The target is a chagasin domain-containing protein from Fluviicola, assigned to proteinase inhibitor family I42, and the chain studied may be a single domain of it. Its site is a surface of β-strands and adjoining loops, addressed here by a helical minibinder of 79 residues.

Target sequence: MTNDQKKRPNNEVNTNKQVGQTAYVDFYFEGFDTDAKQVTLKAGKEYKIISVIGNICENREFLWTIWGATPTSPGTPSAKVKFRTVGVFTVELILRTSHVGGGSVCSSNGEKRKVNYVRVVK

Starting binder: SEEEIREAVERILRILEERLGPEIAELGPSERRRLRAHIKILLKYQLRQGIPIDESIIQEIAKQGEKAIEDLLEEARAQ

Computed backbone of the complex, before any changes:
Amino acid sequence: MTNDQKKRPNNEVNTNKQVGQTAYVDFYFEGFDTDAKQVTLKAGKEYKIISVIGNICENREFLWTIWGATPTSPGTPSAKVKFRTVGVFTVELILRTSHVGGGSVCSSNGEKRKVNYVRVVK
Amino acid sequence: SEEEIREAVERILRILEERLGPEIAELGPSERRRLRAHIKILLKYQLRQGIPIDESIIQEIAKQGEKAIEDLLEEARAQ
């Protein structure tokens, strides 16, 4: 069930104190084109995945799912990962951010999913 | 435009240097590239949404940049 009212998140960068905002979420592998729709990685080699986030509250929870990788679900803004199996894999980042205190309440969440983003070769 | 984005990136980086010069001095070349990429991606998103790059946007992205610097330092110090 969706409650998206088709409104564009207004002033996402300016509204850290508003309840129910949408955070900007993206990611890329260090050393690769940030706009690439697919990257080719070598099995067994270490790579760093880096998040890009905006319109966030102070408390942040990073929920990665990096299919085919070790670790699969790091909890940090960036992470070193390895892929062991040749294949094509999806990557998802779910970001939950919040703040309660100081006379303000903030909630801002977002996600990004790149289907078949990683192609692993030998 | 690409030039508009480049000018905004440079302005935001100057703001960050004024606020967090010592912290930025601890960053190596790879971390500085990551910081710049972060700022550029956020600016491109703002323009794609039809939001002009004005002083309010510059200051808000600078604040996101401060957090990005904090993350980069935390990452470097955990090594």
């Amino acid at each position: 069930m969706t409650n998206d009212q088709k409104k564009r998140p207004n002033n996402e960068v300016n509204t850290n104190k508003q309840v129910g905002q949408t955070a900007y979420v993206d990611f890329y592998f260090e050393g690769f084109d940030t706009d690439a729709k697919q990257v080719t990685l070598k099995a067994g080699k270490e790579y760093k995945i880096i998040s890009v986030i905006g319109n966030i509250c102070e408390n942040r929870e990073f929920l990665w799912t990096i299919w085919g990788a070790t670790p699969t679900s790091p909890g940090t803004p960036s992470a070193k990962v390895k892929f062991r199996t040749v294949g094509v894999f999806t990557v998802e980042l779910i970001l939950r951010t919040s703040h309660v205190g100081g006379g303000s309440v903030c909630s801002s969440n977002g996600e990004k999913r790149k289907v078949n983003y990683v192609r692993v070769v030998k | 435009s690409e030039e508009e984005i480049r000018e905004a990136v440079e302005r935001i980086l100057r703001i960050l240097e004024e606020r967090l010069g010592p912290e930025i001095a601890e960053l190596g070349p790879s971390e500085r590239r990551r910081l710049r990429a972060h700022i550029k991606i956020l600016l491109k998103y703002q323009l794609r949404q039809g939001i002009p790059i004005d002083e309010s946007i510059i200051q808000e992205i600078a604040k996101q940049g401060e957090k990005a610097i904090e993350d980069l330092l935390e990452e470097a110090r955990a090594q």

At the outset, the binder's third helix lies against the target's Tyr24, Tyr28, Thr34, Ile50 and Val52, while its fourth helix reaches the target's Lys48, Gly54, Arg60, Pro77 and Ser78. Each design is made from, and compared with, the best one so far, called the template. All structures and binding effects are computed, and however plausible, none has been measured.

The binder bearing leucine in place of Glu60 and glutamine in place of Lys67 is predicted to stick to the target about as well as the template. Binder position 60 makes no steady contact either way. Glutamine packs on the target's Arg60 as lysine does, without the opposing positive charge, but the pose shifts and no net benefit appears.

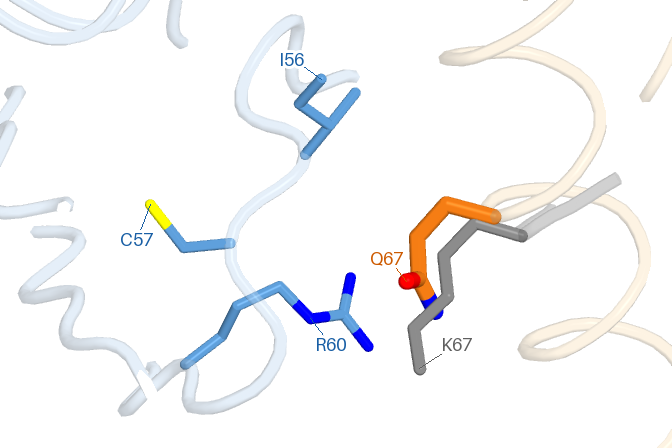
Glutamine in place of Lys67 near the target's Ile56, Cys57 and Arg60, with the old side chain gray, the new one orange and target residues blue. The close-ups each come from a single predicted structure, whose polar contacts are dashed; the text counts only contacts that most of the models share.

With glutamate in place of Arg6 and isoleucine in place of Ala37, the predicted hold on the target is tighter. Alanine only grazes the target's Tyr28, whereas the larger isoleucine packs against it. Position 6 has no steady contact, so the added hydrophobic packing is the likelier cause, though it is not tested alone. Both changes enter the template.

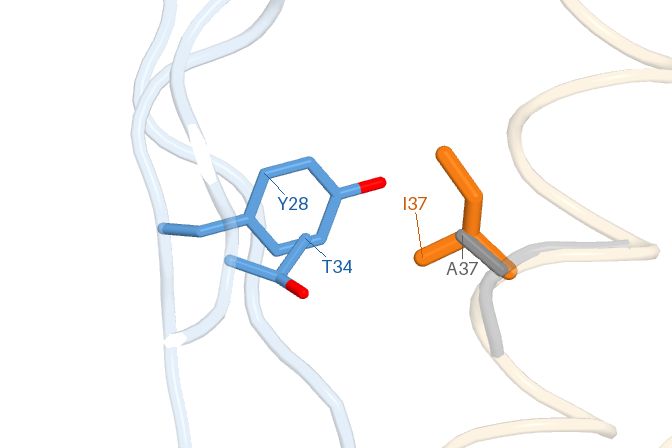
Isoleucine in place of Ala37, with the target's Tyr28 and Thr34.

Given glutamine in place of Leu42 and glutamate in place of Gln49, predicted affinity falls sharply. No reliable bound arrangement emerges. In the template, Leu42 rests on the target's Tyr24 and Gln49 has no lasting partner, which suggests that a polar amide is a poor substitute for leucine against this ring.

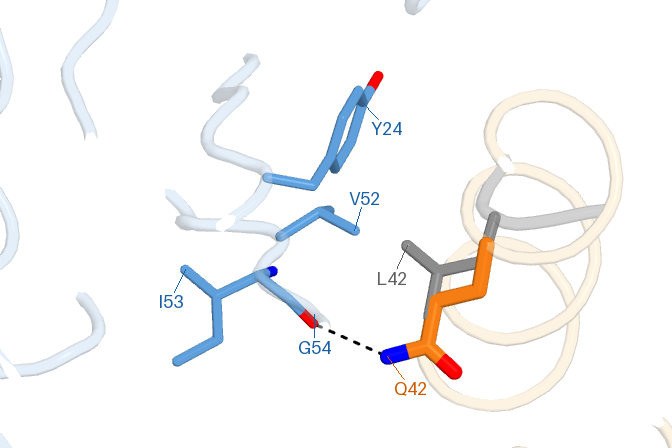
Glutamine in place of Leu42, with the target's Tyr24, Val52, Ile53 and Gly54.

The binder bearing alanine in place of Ile41 and arginine in place of Glu75 is expected to stick far less well, and its position on the target is uncertain. Ile41 ordinarily packs on the target's Tyr24, Thr34 and Val52, a span alanine is too small to cover. Glu75 forms a salt bridge with the target's Lys48 and a hydrogen bond with its Ser78, and arginine reverses that charge. Either loss could be responsible.

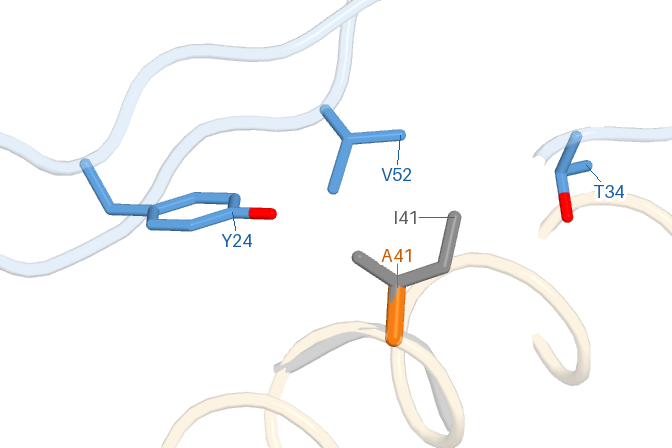
Alanine in place of Ile41, laid onto the template's pose, with the target's Tyr24, Thr34 and Val52.

The next changes are lysine in place of Arg48 and glutamate in place of Asp71, and the modelled hold is much looser. Binder position 48 has no steady contact in either form. Glutamate keeps the salt bridge to the target's Arg60 but loses aspartate's packing on the target's Pro77, so side-chain length may matter here as well as charge.

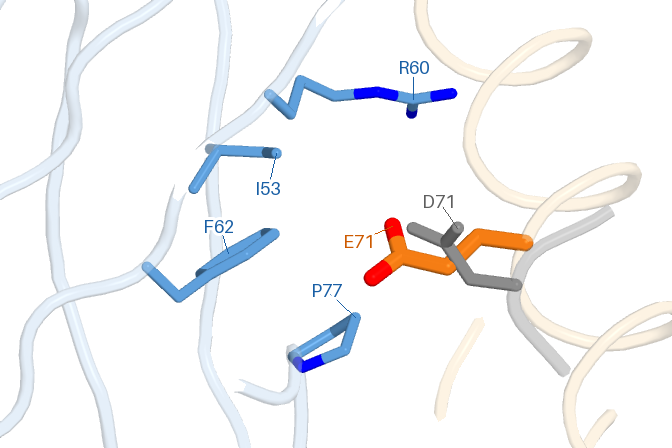
Glutamate in place of Asp71, with the target's Ile53, Arg60, Phe62 and Pro77.

With asparagine in place of Gln49 and lysine in place of Glu75, affinity is predicted to decrease steeply. The binder has no dependable pose. Gln49 has no steady contact to lose, whereas Glu75 pairs with the target's Lys48. As with arginine earlier, a positive charge at 75 would probably turn that attraction into repulsion.

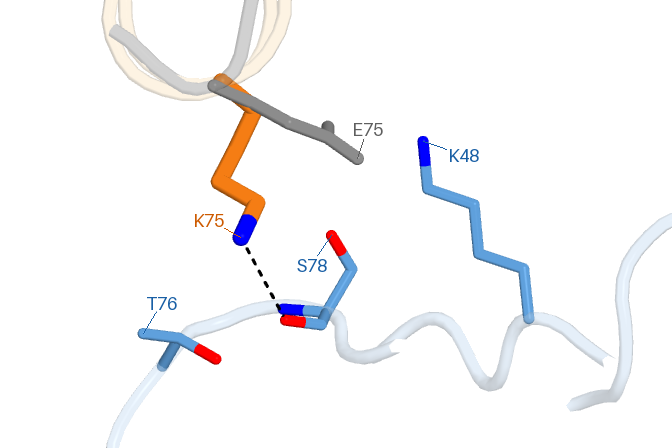
Lysine in place of Glu75, with the target's Lys48, Thr76 and Ser78.

A binder carrying threonine in place of Ile12 and histidine in place of Tyr45 is predicted to stick as well as the template. Position 12, in the first helix, stays out of steady contact. Histidine packs on the target's Tyr24 as tyrosine does, suggesting that a smaller aromatic ring can serve.

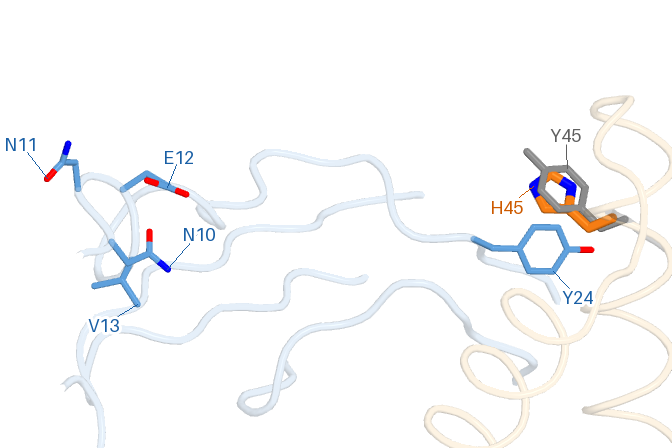
Histidine in place of Tyr45, with the target's Asn10, Asn11, Glu12, Val13 and Tyr24.

When glutamate in place of Arg33 accompanies histidine in place of Tyr45, the computed hold is neither tighter nor looser. Neither residue at 33 engages the target steadily, and histidine again meets the target's Tyr24. The ring exchange is thus tolerated in two settings, although neither is carried forward.

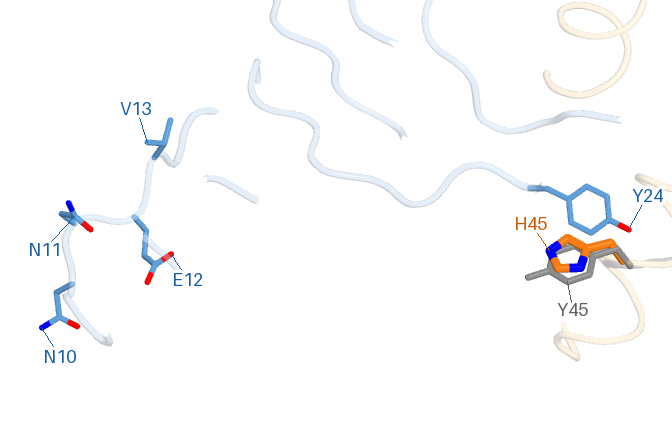
Histidine in place of Tyr45 in this design, near the target's Asn10 to Val13 and Tyr24.

Given lysine in place of Arg48 and asparagine in place of Gln49, predicted affinity stays about the same. Neither binder position contacts the target steadily, before or after. Because these changes are tolerated together, the earlier losses in which they took part more probably come from their companions, glutamate at 71 and lysine at 75.

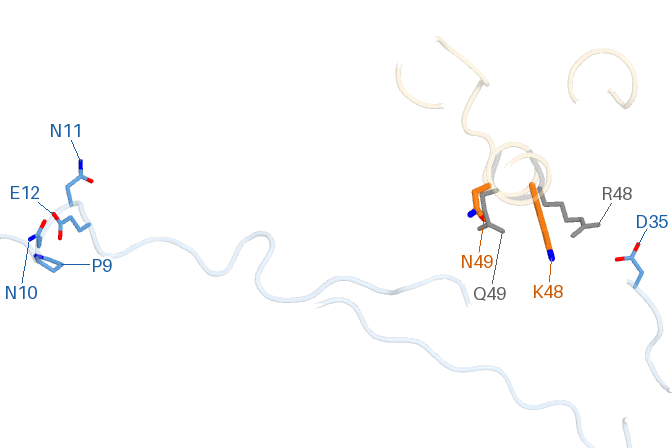
Asparagine in place of Gln49 and lysine in place of Arg48, with the target's Pro9 to Glu12 and Asp35.

The binder bearing valine in place of His38 and lysine in place of Tyr45 is predicted to stick far more weakly, with no trustworthy pose. His38 packs on the target's Val52 and Ile53 and hydrogen-bonds to the latter's backbone, a bond that valine's side chain cannot make. Lysine meanwhile removes the ring facing the target's Tyr24. The two effects cannot be separated.

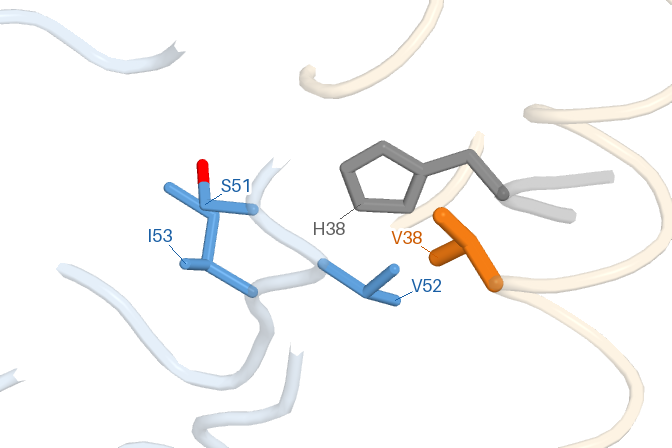
Valine in place of His38, with the target's Ser51, Val52 and Ile53.

For isoleucine in place of Leu42 and glutamate in place of Gln64, the predicted effect is a much looser hold. Isoleucine gives up leucine's packing on the target's Tyr24 and only brushes its Val52 and Ile53. Glutamate preserves contact with the target's Gly54 and adds a hydrogen bond to its Asn55 backbone. The lost packing seems the likelier cause, implying that shape matters at 42 beyond hydrophobicity.

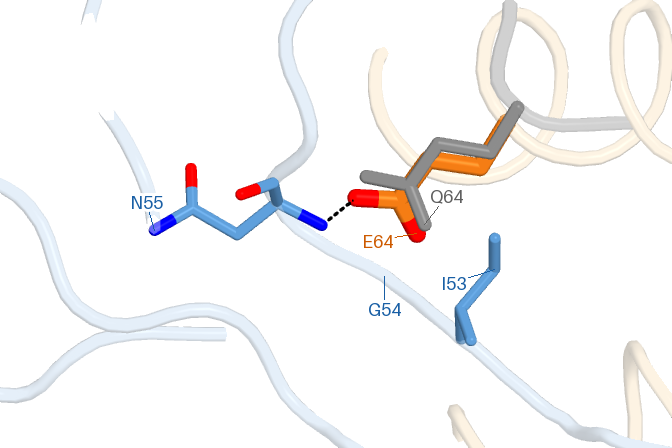
Glutamate in place of Gln64, with the target's Ile53, Gly54 and Asn55.

With lysine in place of Arg34 and glutamine in place of Asp71, computed affinity drops a long way. Lysine remains on the target's Ile50, close to its like-charged Lys48, and gains a salt bridge with its Glu30. Glutamine still packs on the target's Pro77 but offers its Arg60 only a hydrogen bond, and the binder's Glu75 loses its salt bridge too. Weakening the fourth helix's charge pairs may outweigh the new one.

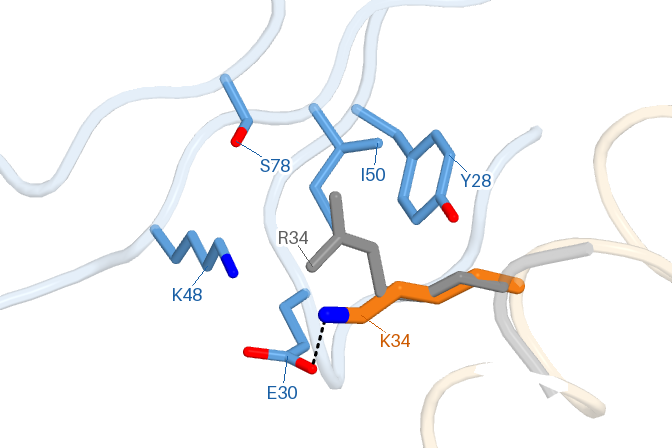
Lysine in place of Arg34, with the target's Tyr28, Glu30, Lys48, Ile50 and Ser78.

A binder with glutamate in place of Ile37 and tyrosine in place of Leu42 is expected to stick much less well. Glutamate leaves the target's Tyr28 for its Thr34. Tyrosine packs on the target's Tyr24 and Gly54 and hydrogen-bonds to its Asn55 backbone. The lost hydrophobic contact at 37, the extra bulk at 42, or both may be to blame.

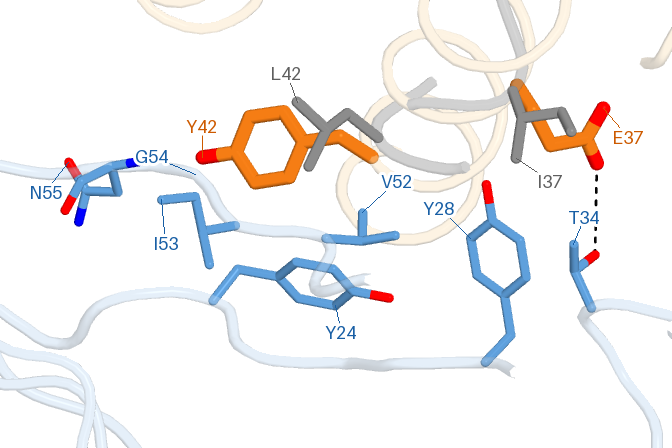
Tyrosine in place of Leu42 and glutamate in place of Ile37, with target residues including Tyr24, Tyr28, Thr34, Gly54 and Asn55.

Threonine in place of Arg34, together with glutamate in place of Lys67, makes the predicted hold far looser. Threonine still packs on the target's Ile50, and the binder's Ile41 gains contact with the target's Tyr28. Glutamate touches the target's Ile56 but forfeits lysine's packing on Arg60 and a salt bridge to Glu58 seen in this comparison. Both changes remove a close approach of like charges, so such relief is apparently not enough.

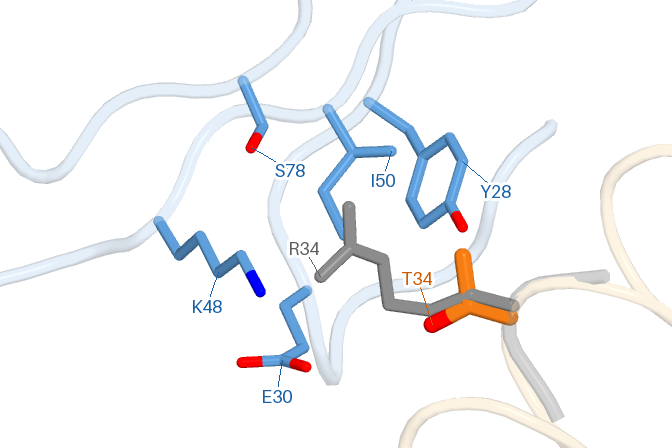
Threonine in place of Arg34, with the target's Tyr28, Glu30, Lys48, Ile50 and Ser78.

Given leucine in place of Gly50 and isoleucine in place of Leu72, affinity is predicted to increase. Neither binder position, one in a loop and one in the fourth helix, touches the target steadily, though the binder's Gln64 now also packs on the target's Ile56. The effect may be indirect, and the contacts do not show which change produces it. Both enter the template.

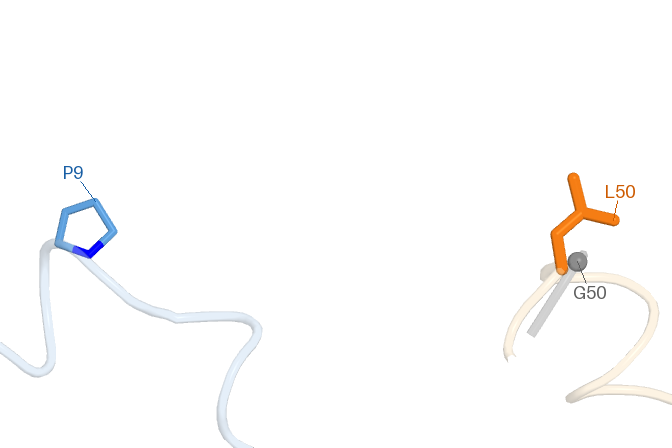
Leucine in place of Gly50, with the target's Pro9.

The binder bearing asparagine in place of His38 and leucine in place of Lys67 is predicted to stick less well than this template. Asparagine keeps the packing on the target's Val52 and the bond to its Ile53 backbone, while leucine packs on its Ile56 and Arg60. The binder's Arg34 and Gln64 even gain hydrogen bonds, to the target's Ser78 and Asn55 backbone respectively. These contacts leave the decline unexplained.

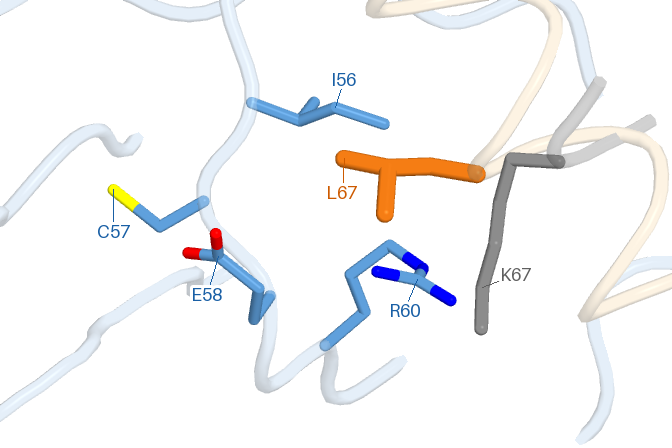
Leucine in place of Lys67, with the target's Ile56, Cys57, Glu58 and Arg60.

The best design overall therefore carries glutamate at 6, isoleucine at 37, leucine at 50 and isoleucine at 72. It is predicted to bind far better than the starting binder, through a confidently modelled interface.

Final binder: SEEEIEEAVERILRILEERLGPEIAELGPSERRRLRIHIKILLKYQLRQLIPIDESIIQEIAKQGEKAIEDILEEARAQ

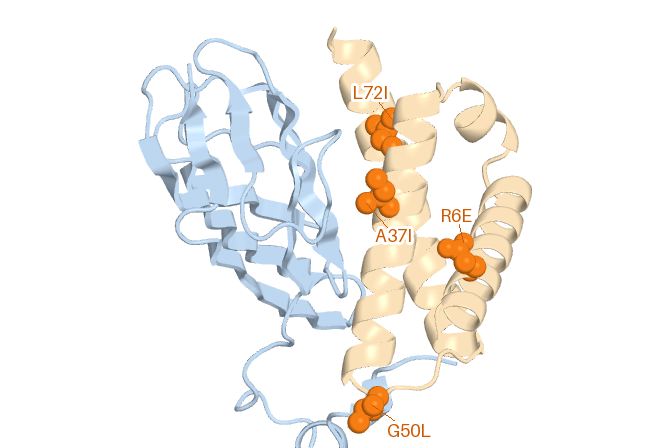
The final complex, with the target pale blue, the binder pale orange and side chains differing from the start as orange spheres.

Against this target, the predictions favor a closely fitted hydrophobic face on the binder's third helix: isoleucine at 37 against the target's Tyr28, isoleucine at 41 across its Tyr24, Thr34 and Val52, and leucine at 42 on its Tyr24, Val52 and Gly54. Beside these, they favor a ring at 45, either tyrosine or histidine, and histidine at 38 to bond with the target's Ile53 backbone. On the fourth helix they favor aspartate at 71 for the target's Arg60 and Pro77, and glutamate at 75 for its Lys48 and Ser78. Arg34, Gln64 and Lys67 complete the binder's interface, with glutamine tolerated at 67.

Since changes come in pairs, these preferences are inferences. The predictions argue against a positive charge at 75, a longer or neutral side chain at 71, and shrinking, reshaping or adding polarity to the hydrophobic residues at 37, 41 and 42. They also caution against trading established packing or charge pairs for new polar contacts, which repeatedly appear in designs with weaker predicted binding.